Side-chain choices for a minibinder against eIF3 subunit M

An arginine, with a histidine one helical turn away, stands out from the largely hydrophobic site considered here on eukaryotic translation initiation factor 3 subunit M. All the structures and outcomes below come from computation, and none has been measured at the bench.

Target sequence: MSVPAFIDISEEDQAAELRAYLKSKGAEISEENLEGGLHVDLAQIVEACDGCLKEDDKDVESVMNSVVSLLLILEPDKQEALIESLCEKLVKFREGERPSLRLQLLSNLFHGMDKNTLVRYVVYCSLVRVAASCGAIQYVPTELDQVRKWISDWNLTTEKKHTLLRLLYEALVDCKKSDAASKVMVELLGSYTEDNASQARVDAHRCIVRALKDPNAFLFDHLLTLKPVKFLEGELIHD

Starting binder: PSREEIEKQFNEEKAELQRYFSSFRRRFKRRFRRRGGGESEEEIEQILSRIWSFFISIFSFFYRLLLSQ

Backbone model:
Amino acid sequence: MSVPAFIDISEEDQAAELRAYLKSKGAEISEENLEGGLHVDLAQIVEACDGCLKEDDKDVESVMNSVVSLLLILEPDKQEALIESLCEKLVKFREGERPSLRLQLLSNLFHGMDKNTLVRYVVYCSLVRVAASCGAIQYVPTELDQVRKWISDWNLTTEKKHTLLRLLYEALVDCKKSDAASKVMVELLGSYTEDNASQARVDAHRCIVRALKDPNAFLFDHLLTLKPVKFLEGELIHD
Amino acid sequence: PSREEIEKQFNEEKAELQRYFSSFRRRFKRRFRRRGGGESEEEIEQILSRIWSFFISIFSFFYRLLLSQ
Repeated sequence: MSVPAFIDISEEDQAAELRAYLKSKGAEISEENLEGGLHVDLAQIVEACDGCLKEDDKDVESVMNSVVSLLLILEPDKQEALIESLCEKLVKFREGERPSLRLQLLSNLFHGMDKNTLVRYVVYCSLVRVAASCGAIQYVPTELDQVRKWISDWNLTTEKKHTLLRLLYEALVDCKKSDAASKVMVELLGSYTEDNASQARVDAHRCIVRALKDPNAFLFDHLLTLKPVKFLEGELIHD
Repeated sequence: PSREEIEKQFNEEKAELQRYFSSFRRRFKRRFRRRGGGESEEEIEQILSRIWSFFISIFSFFYRLLLSQ
């Protein structure tokens, strides 16, 4: 079998248990799925989960990981919007609330998804955002070689590639990872073409300002070995 | 946007970068004094000049790209 299956309880019975749990916590959710279909169940469950995510209940981790497991078995065309909705809820927490839960759920989504599905990109971006806001970026895989492989695997459009690299750069700067941030900055600024000149200027200005404001300025040794012309011709190697 | 508008924006943003660089320059010099390094004022200014040249070359490149369409 090419897809893992968890046996003994049907997906619809699992959804019914999740509905009952959420209702017991005060969520406004139907006890039954009148329309039918797992994707309807999960849409309503994801919509209703805000309350339980805020509570310090011992069952929240188990319940929400069951939601993740059910999301992972949905067909791709129904999966994307629901995973995006859950990611938005996990990102919206304030002041690093529930960092362990949020990171666990996003990490389980990320590692459980088909490596080539585009929505995995959305989960990665959400994972980076949550980790940065909680000061936990060290728990997210951010090595540039790995990120390049994922960008290729997801066949990202140029726009999505820039969005990911920009987000990763900002997260690394915010978390004081100046060396890693410098490498991502070089990757981002080297990824533009003539078609993106206006956006490239905006990103270059912002990246340069943030680098100049960075308290760890002595880490510019790598940048001083680069030749600006070769960098901008798509080669970031010095001669 | 016209060539004149692009050039005006370039000069405005360059002036902004120069202000940020002034603050950076002060912090950079202070960091070398705290480390007890033996670098002369002239050596420190050469390093700062190379950092500025690097950033302004990148910044200018993207503006030249805009002008070329």

That pair is the target's Arg201 and His205. The binder has 69 residues, so any higher residue number belongs to the target. Its first helix runs from Arg201 past Ile208 and Leu212 toward Phe218, and its second returns over Phe220 and Leu223 toward Ala197. Each variant is compared with the parent sequence, meaning the best design up to that point.

Variant 1. Leu65Val shortens a side chain near the end of the binder's second helix, where leucine rests against target Glu194 and Ala197. The variant is predicted to bind about as well, and the parent sequence stays. Valine reaches the same residues, so the extra carbon of leucine seems to add little.

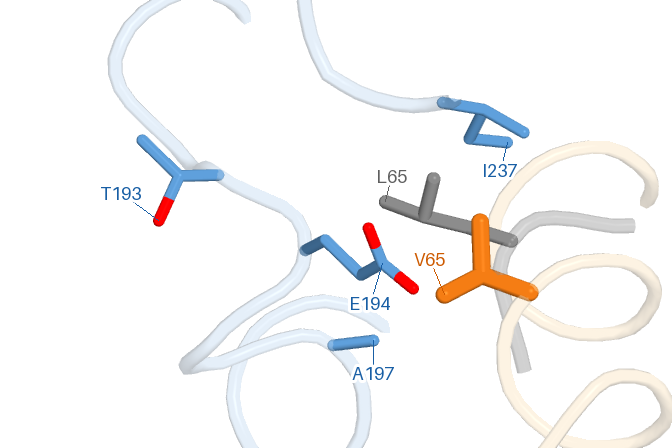
Leu65Val, with the old side chain in gray, the new one in orange, and target Thr193, Glu194, Ala197 and Ile237 in blue. Throughout, dashed lines are the polar contacts of just the one model drawn; the text counts only contacts that most of the models share.

Variant 2. Glu16Thr/Phe55His changes both helices. Glu16 hydrogen-bonds to target His205, while Phe55 lies against Ile208, Leu212 and Leu223. With this pair included, the binder is expected to fall far short of the parent sequence. No reliable bound arrangement emerges, so there are no new contacts to inspect. A polar imidazole plausibly suits that greasy patch poorly, though the change at 16 may contribute.

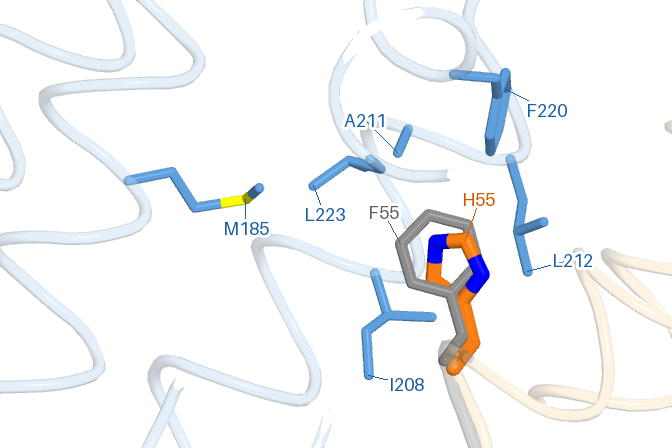
Phe55His among target Ile208, Leu212, Phe220 and Leu223.

Variant 3. Leu17Ile/Phe55Ile replaces the first-helix leucine touching target His205 and Ile208, along with the phenylalanine on Ile208, Leu212 and Leu223. Predicted binding strength grows, and this becomes the parent sequence. Ile17 keeps only His205, while Ile55 holds Ile208 and Leu212 and trades Leu223 for Phe220. Elsewhere, binder Arg31 gains a salt bridge to Asp221 and Phe21 eases off Leu212. A compact hydrophobe at 55 may let the helices settle better, but neither substitution can be credited alone.

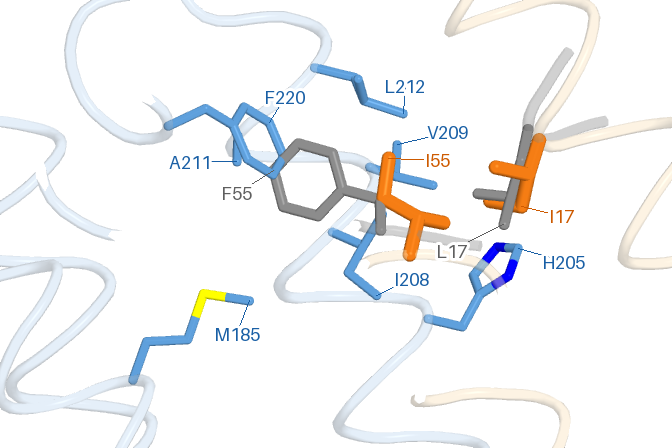
Leu17Ile and Phe55Ile with target His205, Ile208, Leu212 and Phe220.

Variant 4. In Glu13Lys/Phe54Trp, the outgoing glutamate makes a salt bridge with target Arg201 and a hydrogen bond with His205, and the phenylalanine contacts Phe220 and Leu223. The variant is modelled as binding far worse. Lys13 merely leans on His205, Trp54 meets Leu223, Pro228 and Phe231, and binder Arg31 loses its salt bridge. Reversing the charge beside Arg201 is a likely cost, and the larger ring may also disturb the fit.

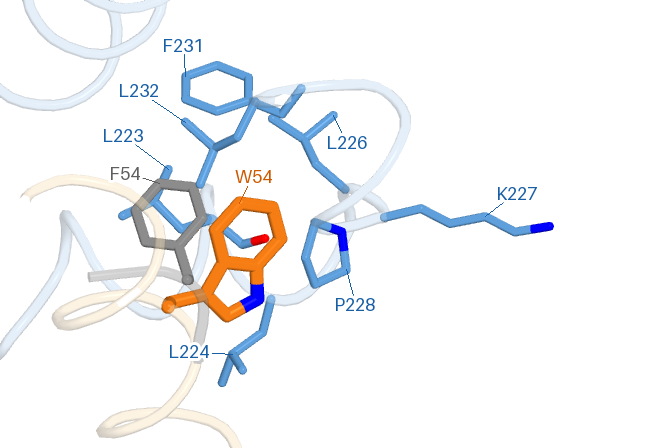
Phe54Trp with target Leu223, Pro228 and Phe231.

Variant 5. Glu13Asp shortens that same first-helix acid, the partner of target Arg201 and His205. With aspartate here, the binder is predicted to track the parent sequence closely, and the substitution is not adopted. Asp13 keeps the salt bridge and still touches His205, though without the hydrogen bond, and binder Gln9 now reaches Arg201. This suggests that exact length matters little as long as the charge is there.

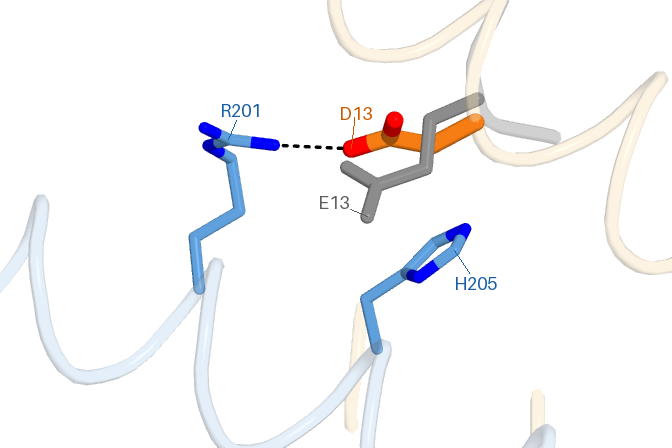
Glu13Asp beside target Arg201 and His205.

Variant 6. Ile55Arg exchanges the second-helix isoleucine that sits on target Ile208, Leu212 and Phe220. Computed binding strength shrinks sharply, and the binder can no longer be placed with confidence. Because this is a single substitution, the loss belongs to position 55. The probable cause is the cost of stripping water from a charged group among side chains that offer it no countercharge.

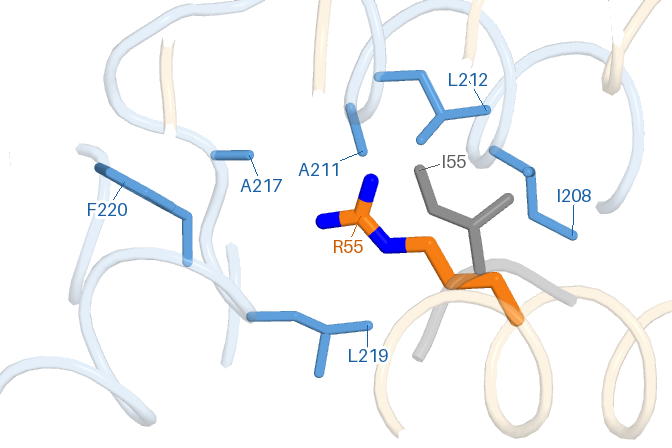
Ile55Arg with target Ile208, Ala211, Leu212 and Phe220.

Variant 7. Glu13Gln/Arg31Val neutralizes two first-helix residues. Glu13 pairs with target Arg201 and His205, while Arg31 bridges to Asp221, touches Phe218 and hydrogen-bonds to the backbone of Asn216 and Ala217. The variant is predicted to bind worse. Gln13 retains only packing against His205, and Val31 finds no lasting partner, although binder Arg35 picks up Phe218. The missing salt bridges probably account for the decline, in shares that cannot be separated.

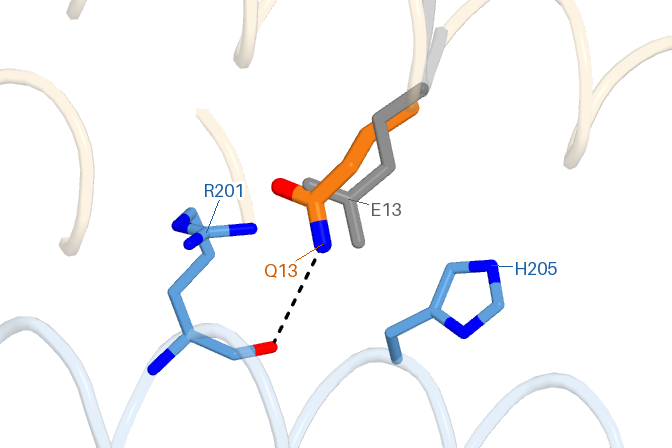
Glu13Gln beside target Arg201 and His205.

Variant 8. Ile47Leu moves a methyl branch on a second-helix residue that only grazes target Leu224. With leucine in place, the binder is expected to stay level with the parent sequence, which is retained. Leu47 grazes the same residue, and binder Phe61 adds a contact with Leu232. Position 47 appears too peripheral for this difference in shape to register.

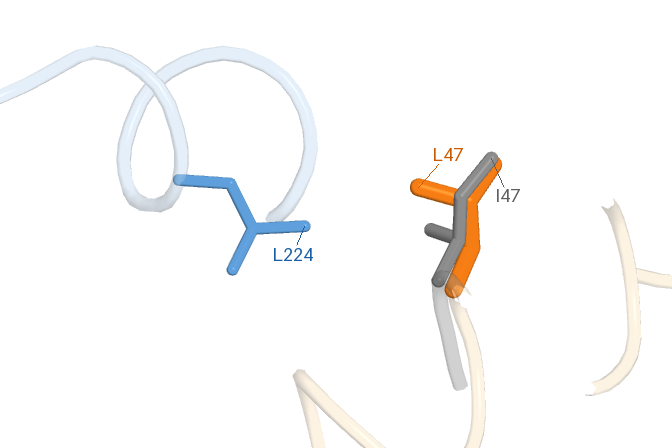
Ile47Leu near target Leu224.

Variant 9. Phe21Val/Phe61Met removes an aromatic ring from each helix. Phe21 brushes target Leu212, and Phe61 lies over Gly234, Leu236 and Ile237. Predicted binding strength holds about steady, leaving the parent sequence in place. Val21 settles against Leu212, while Met61 keeps only Leu236. Neither ring looks essential, though a gain at one position could be masking a loss at the other.

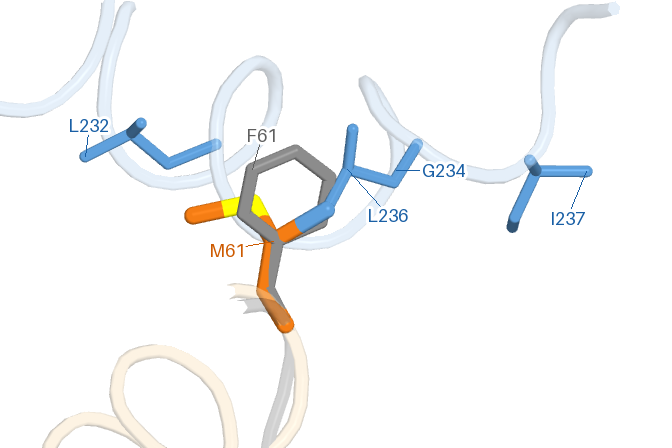
Phe61Met with target Leu232, Gly234, Leu236 and Ile237.

Variant 10. Phe21Leu/Ser68Val alters the phenylalanine at the fringe of target Leu212 and a serine near the binder's C-terminus that has no stable contact. The variant is computed to bind worse. Leu21 still only skims Leu212, and Val68 just reaches Glu194. These small changes in contact do not explain the result.

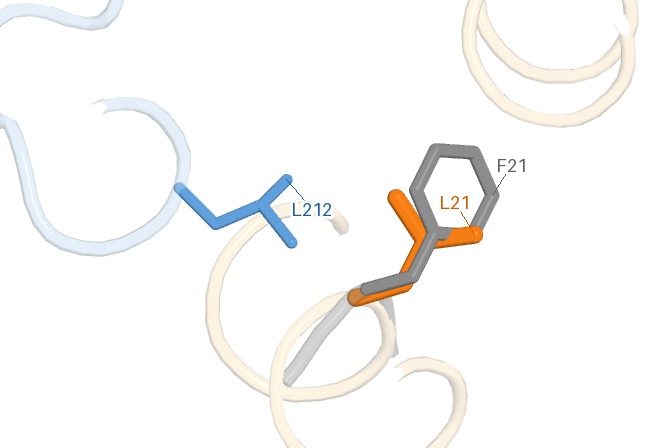
Phe21Leu near target Leu212.

Variant 11. Glu16Arg reverses the charge of a first-helix residue that now rests against target His205. With arginine included, the binder is predicted to outbind the parent sequence, so the substitution is carried forward. Arg16 itself hardly meets His205. Farther away, binder Ser68 gains a hydrogen bond to Glu194, while Phe61 leaves Ile237 and Phe62 leaves Arg201. No direct contact accounts for the gain, which might reflect longer-range electrostatics or a small shift of the whole binder.

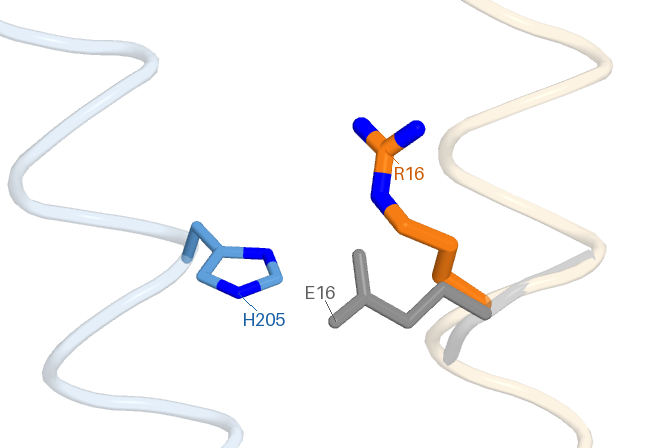
Glu16Arg beside target His205.

Variant 12. Phe28Tyr/Arg31Ala acts late in the first helix. Phe28 lightly touches target Ala217 and Asp221, while Arg31 bridges to Asp221, contacts Phe218 and hydrogen-bonds to the Ala217 backbone. Modelled binding strength grows, and both substitutions enter the parent sequence. Tyr28 lies against Phe218 and hydrogen-bonds to Asp221, Ala31 fits against Asn216 and Phe218, and binder Phe24 and Arg27 gain contact with Pro215. The tyrosine hydroxyl seems to take over as the partner of Asp221 while alanine makes room, although only the combination is tested.

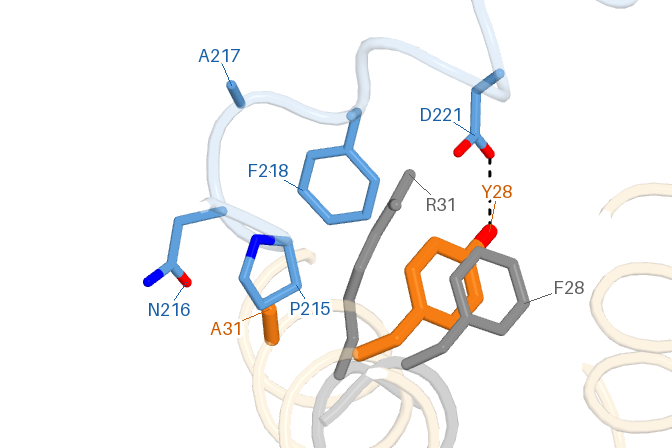
Phe28Tyr and Arg31Ala with target Asn216, Phe218 and Asp221.

Variant 13. Glu13Asn/Phe24Thr replaces the glutamate, which in this parent sequence hydrogen-bonds to target His205, and a first-helix ring spanning Leu212, Pro215 and Phe220. The variant is predicted to bind far worse. Asn13 has no persistent contact, Thr24 scarcely reaches Leu212, and Tyr28 abandons Phe218 and Asp221 for Ala211 and Leu212. Removing the ring probably leaves a gap that draws the tyrosine out of place, and the lost hydrogen bond at 13 may add to the damage.

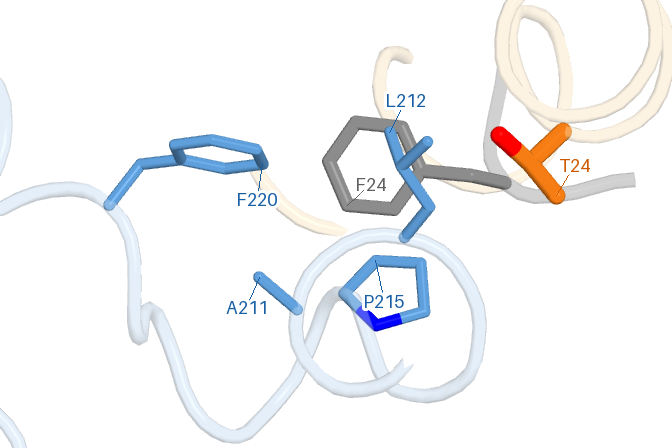
Phe24Thr with target Leu212, Pro215 and Phe220.

Variant 14. Tyr63Gln/Leu66Gln puts two amides near the end of the second helix, where Tyr63 lies along target Arg201 and Leu66 covers Ala197. With both included, the binder is expected to trail the parent sequence by a wide margin. Gln63 makes no steady contact, while Gln66 touches Ala197 and Ser198 and hydrogen-bonds to Arg201. Binder Glu13 also loses its bond to His205. The new, probably exposed hydrogen bond apparently cannot repay the loss of nonpolar surface.

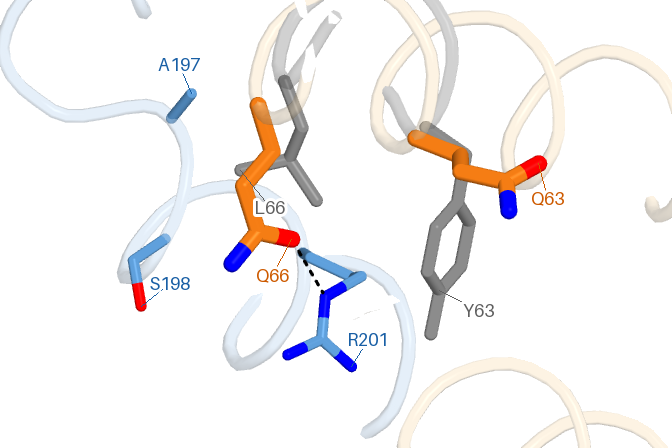
Tyr63Gln and Leu66Gln with target Ala197, Ser198 and Arg201.

Variant 15. Glu13Arg/Arg16Lys changes two neighbors of target His205, the glutamate hydrogen-bonded to it and the arginine that grazes it. Predicted binding strength drops steeply. Lys16 remains as marginal as Arg16, but Arg13 brings a positive charge close to Arg201. Repulsion there is the likeliest explanation and agrees with the Lys13 result, although both variants carry a second substitution.

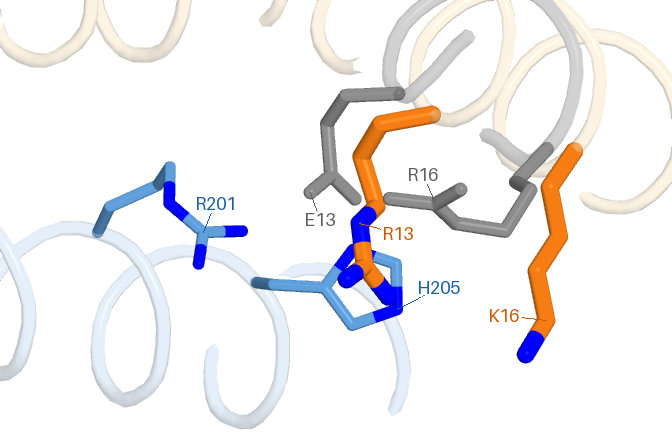
Glu13Arg and Arg16Lys beside target Arg201 and His205.

Variant 16. Ile17Val/Leu66Asn trims the isoleucine on target Ile208 and swaps the leucine on Ala197 for an amide. The variant is modelled as binding worse. Val17 only skims His205, Ile208 and Leu212, Asn66 touches Ala197 and Arg201, and binder Glu13 again loses its hydrogen bond. Looser packing at 17 or added polarity at 66 could be responsible, and the latter would fit the Gln66 result.

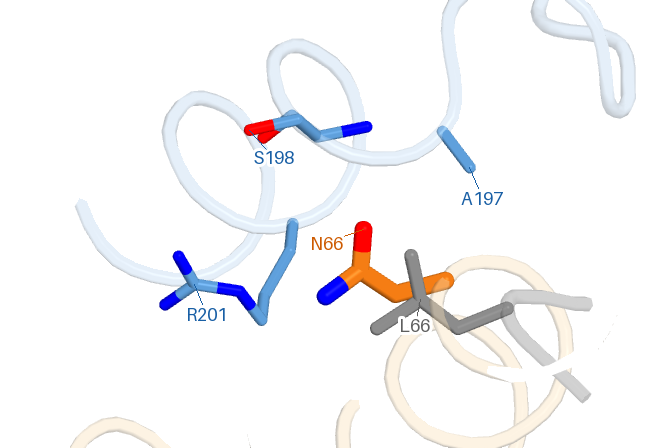
Leu66Asn with target Ala197, Ser198 and Arg201.

Variant 17. Phe24Tyr/Arg35Asn adds a hydroxyl to the ring on target Leu212, Pro215 and Phe220, and replaces the arginine resting on Phe218. With this pair, the binder is predicted to roughly match the parent sequence, which stays. Tyr24 and Asn35 keep the same partners as their predecessors. It seems that the ring does the work at 24 and that position 35 can manage without a charge.

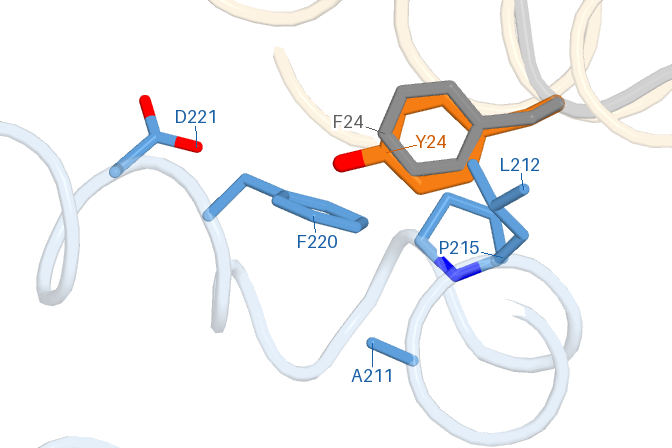
Phe24Tyr with target Leu212, Pro215, Phe220 and Asp221.

The best design overall is variant 12, which carries Glu16Arg/Leu17Ile/Phe28Tyr/Arg31Ala/Phe55Ile. It is predicted to bind far better than the starting binder, with a confidently modelled interface.

Final binder: PSREEIEKQFNEEKARIQRYFSSFRRRYKRAFRRRGGGESEEEIEQILSRIWSFIISIFSFFYRLLLSQ

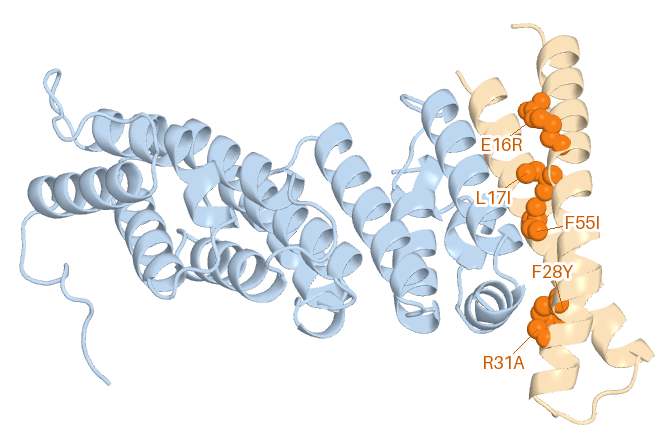
The whole final complex, with the target in pale blue, the binder in pale orange and the side chains that differ from the start as orange spheres.

For this target, the predictions favor a hydrophobic center over Ile208, Leu212 and Phe220. The clearest case is binder position 55, where isoleucine works, arginine alone is very damaging, and histidine appears in another heavy loss. Around it, paired substitutions point to isoleucine at 17 and an aromatic ring, phenylalanine or tyrosine, at 24. Binder Tyr20, Phe54, Phe59 and Phe62 extend this surface, although none is tested alone.

Toward target Phe218 and Asp221, the predictions favor Tyr28 together with a small Ala31. Toward Arg201 and His205, they favor an acid at 13, arginine over glutamate at 16 for reasons the contacts leave open, and keeping Tyr63 and Leu66 against Arg201 and Ala197. Conservative swaps at 47 and 65 make little computed difference. The things to avoid are polar or charged groups in the hydrophobic center, a positive charge at 13, and amides in place of the packing residues at the end of the second helix, bearing in mind that the last two warnings rest on paired substitutions.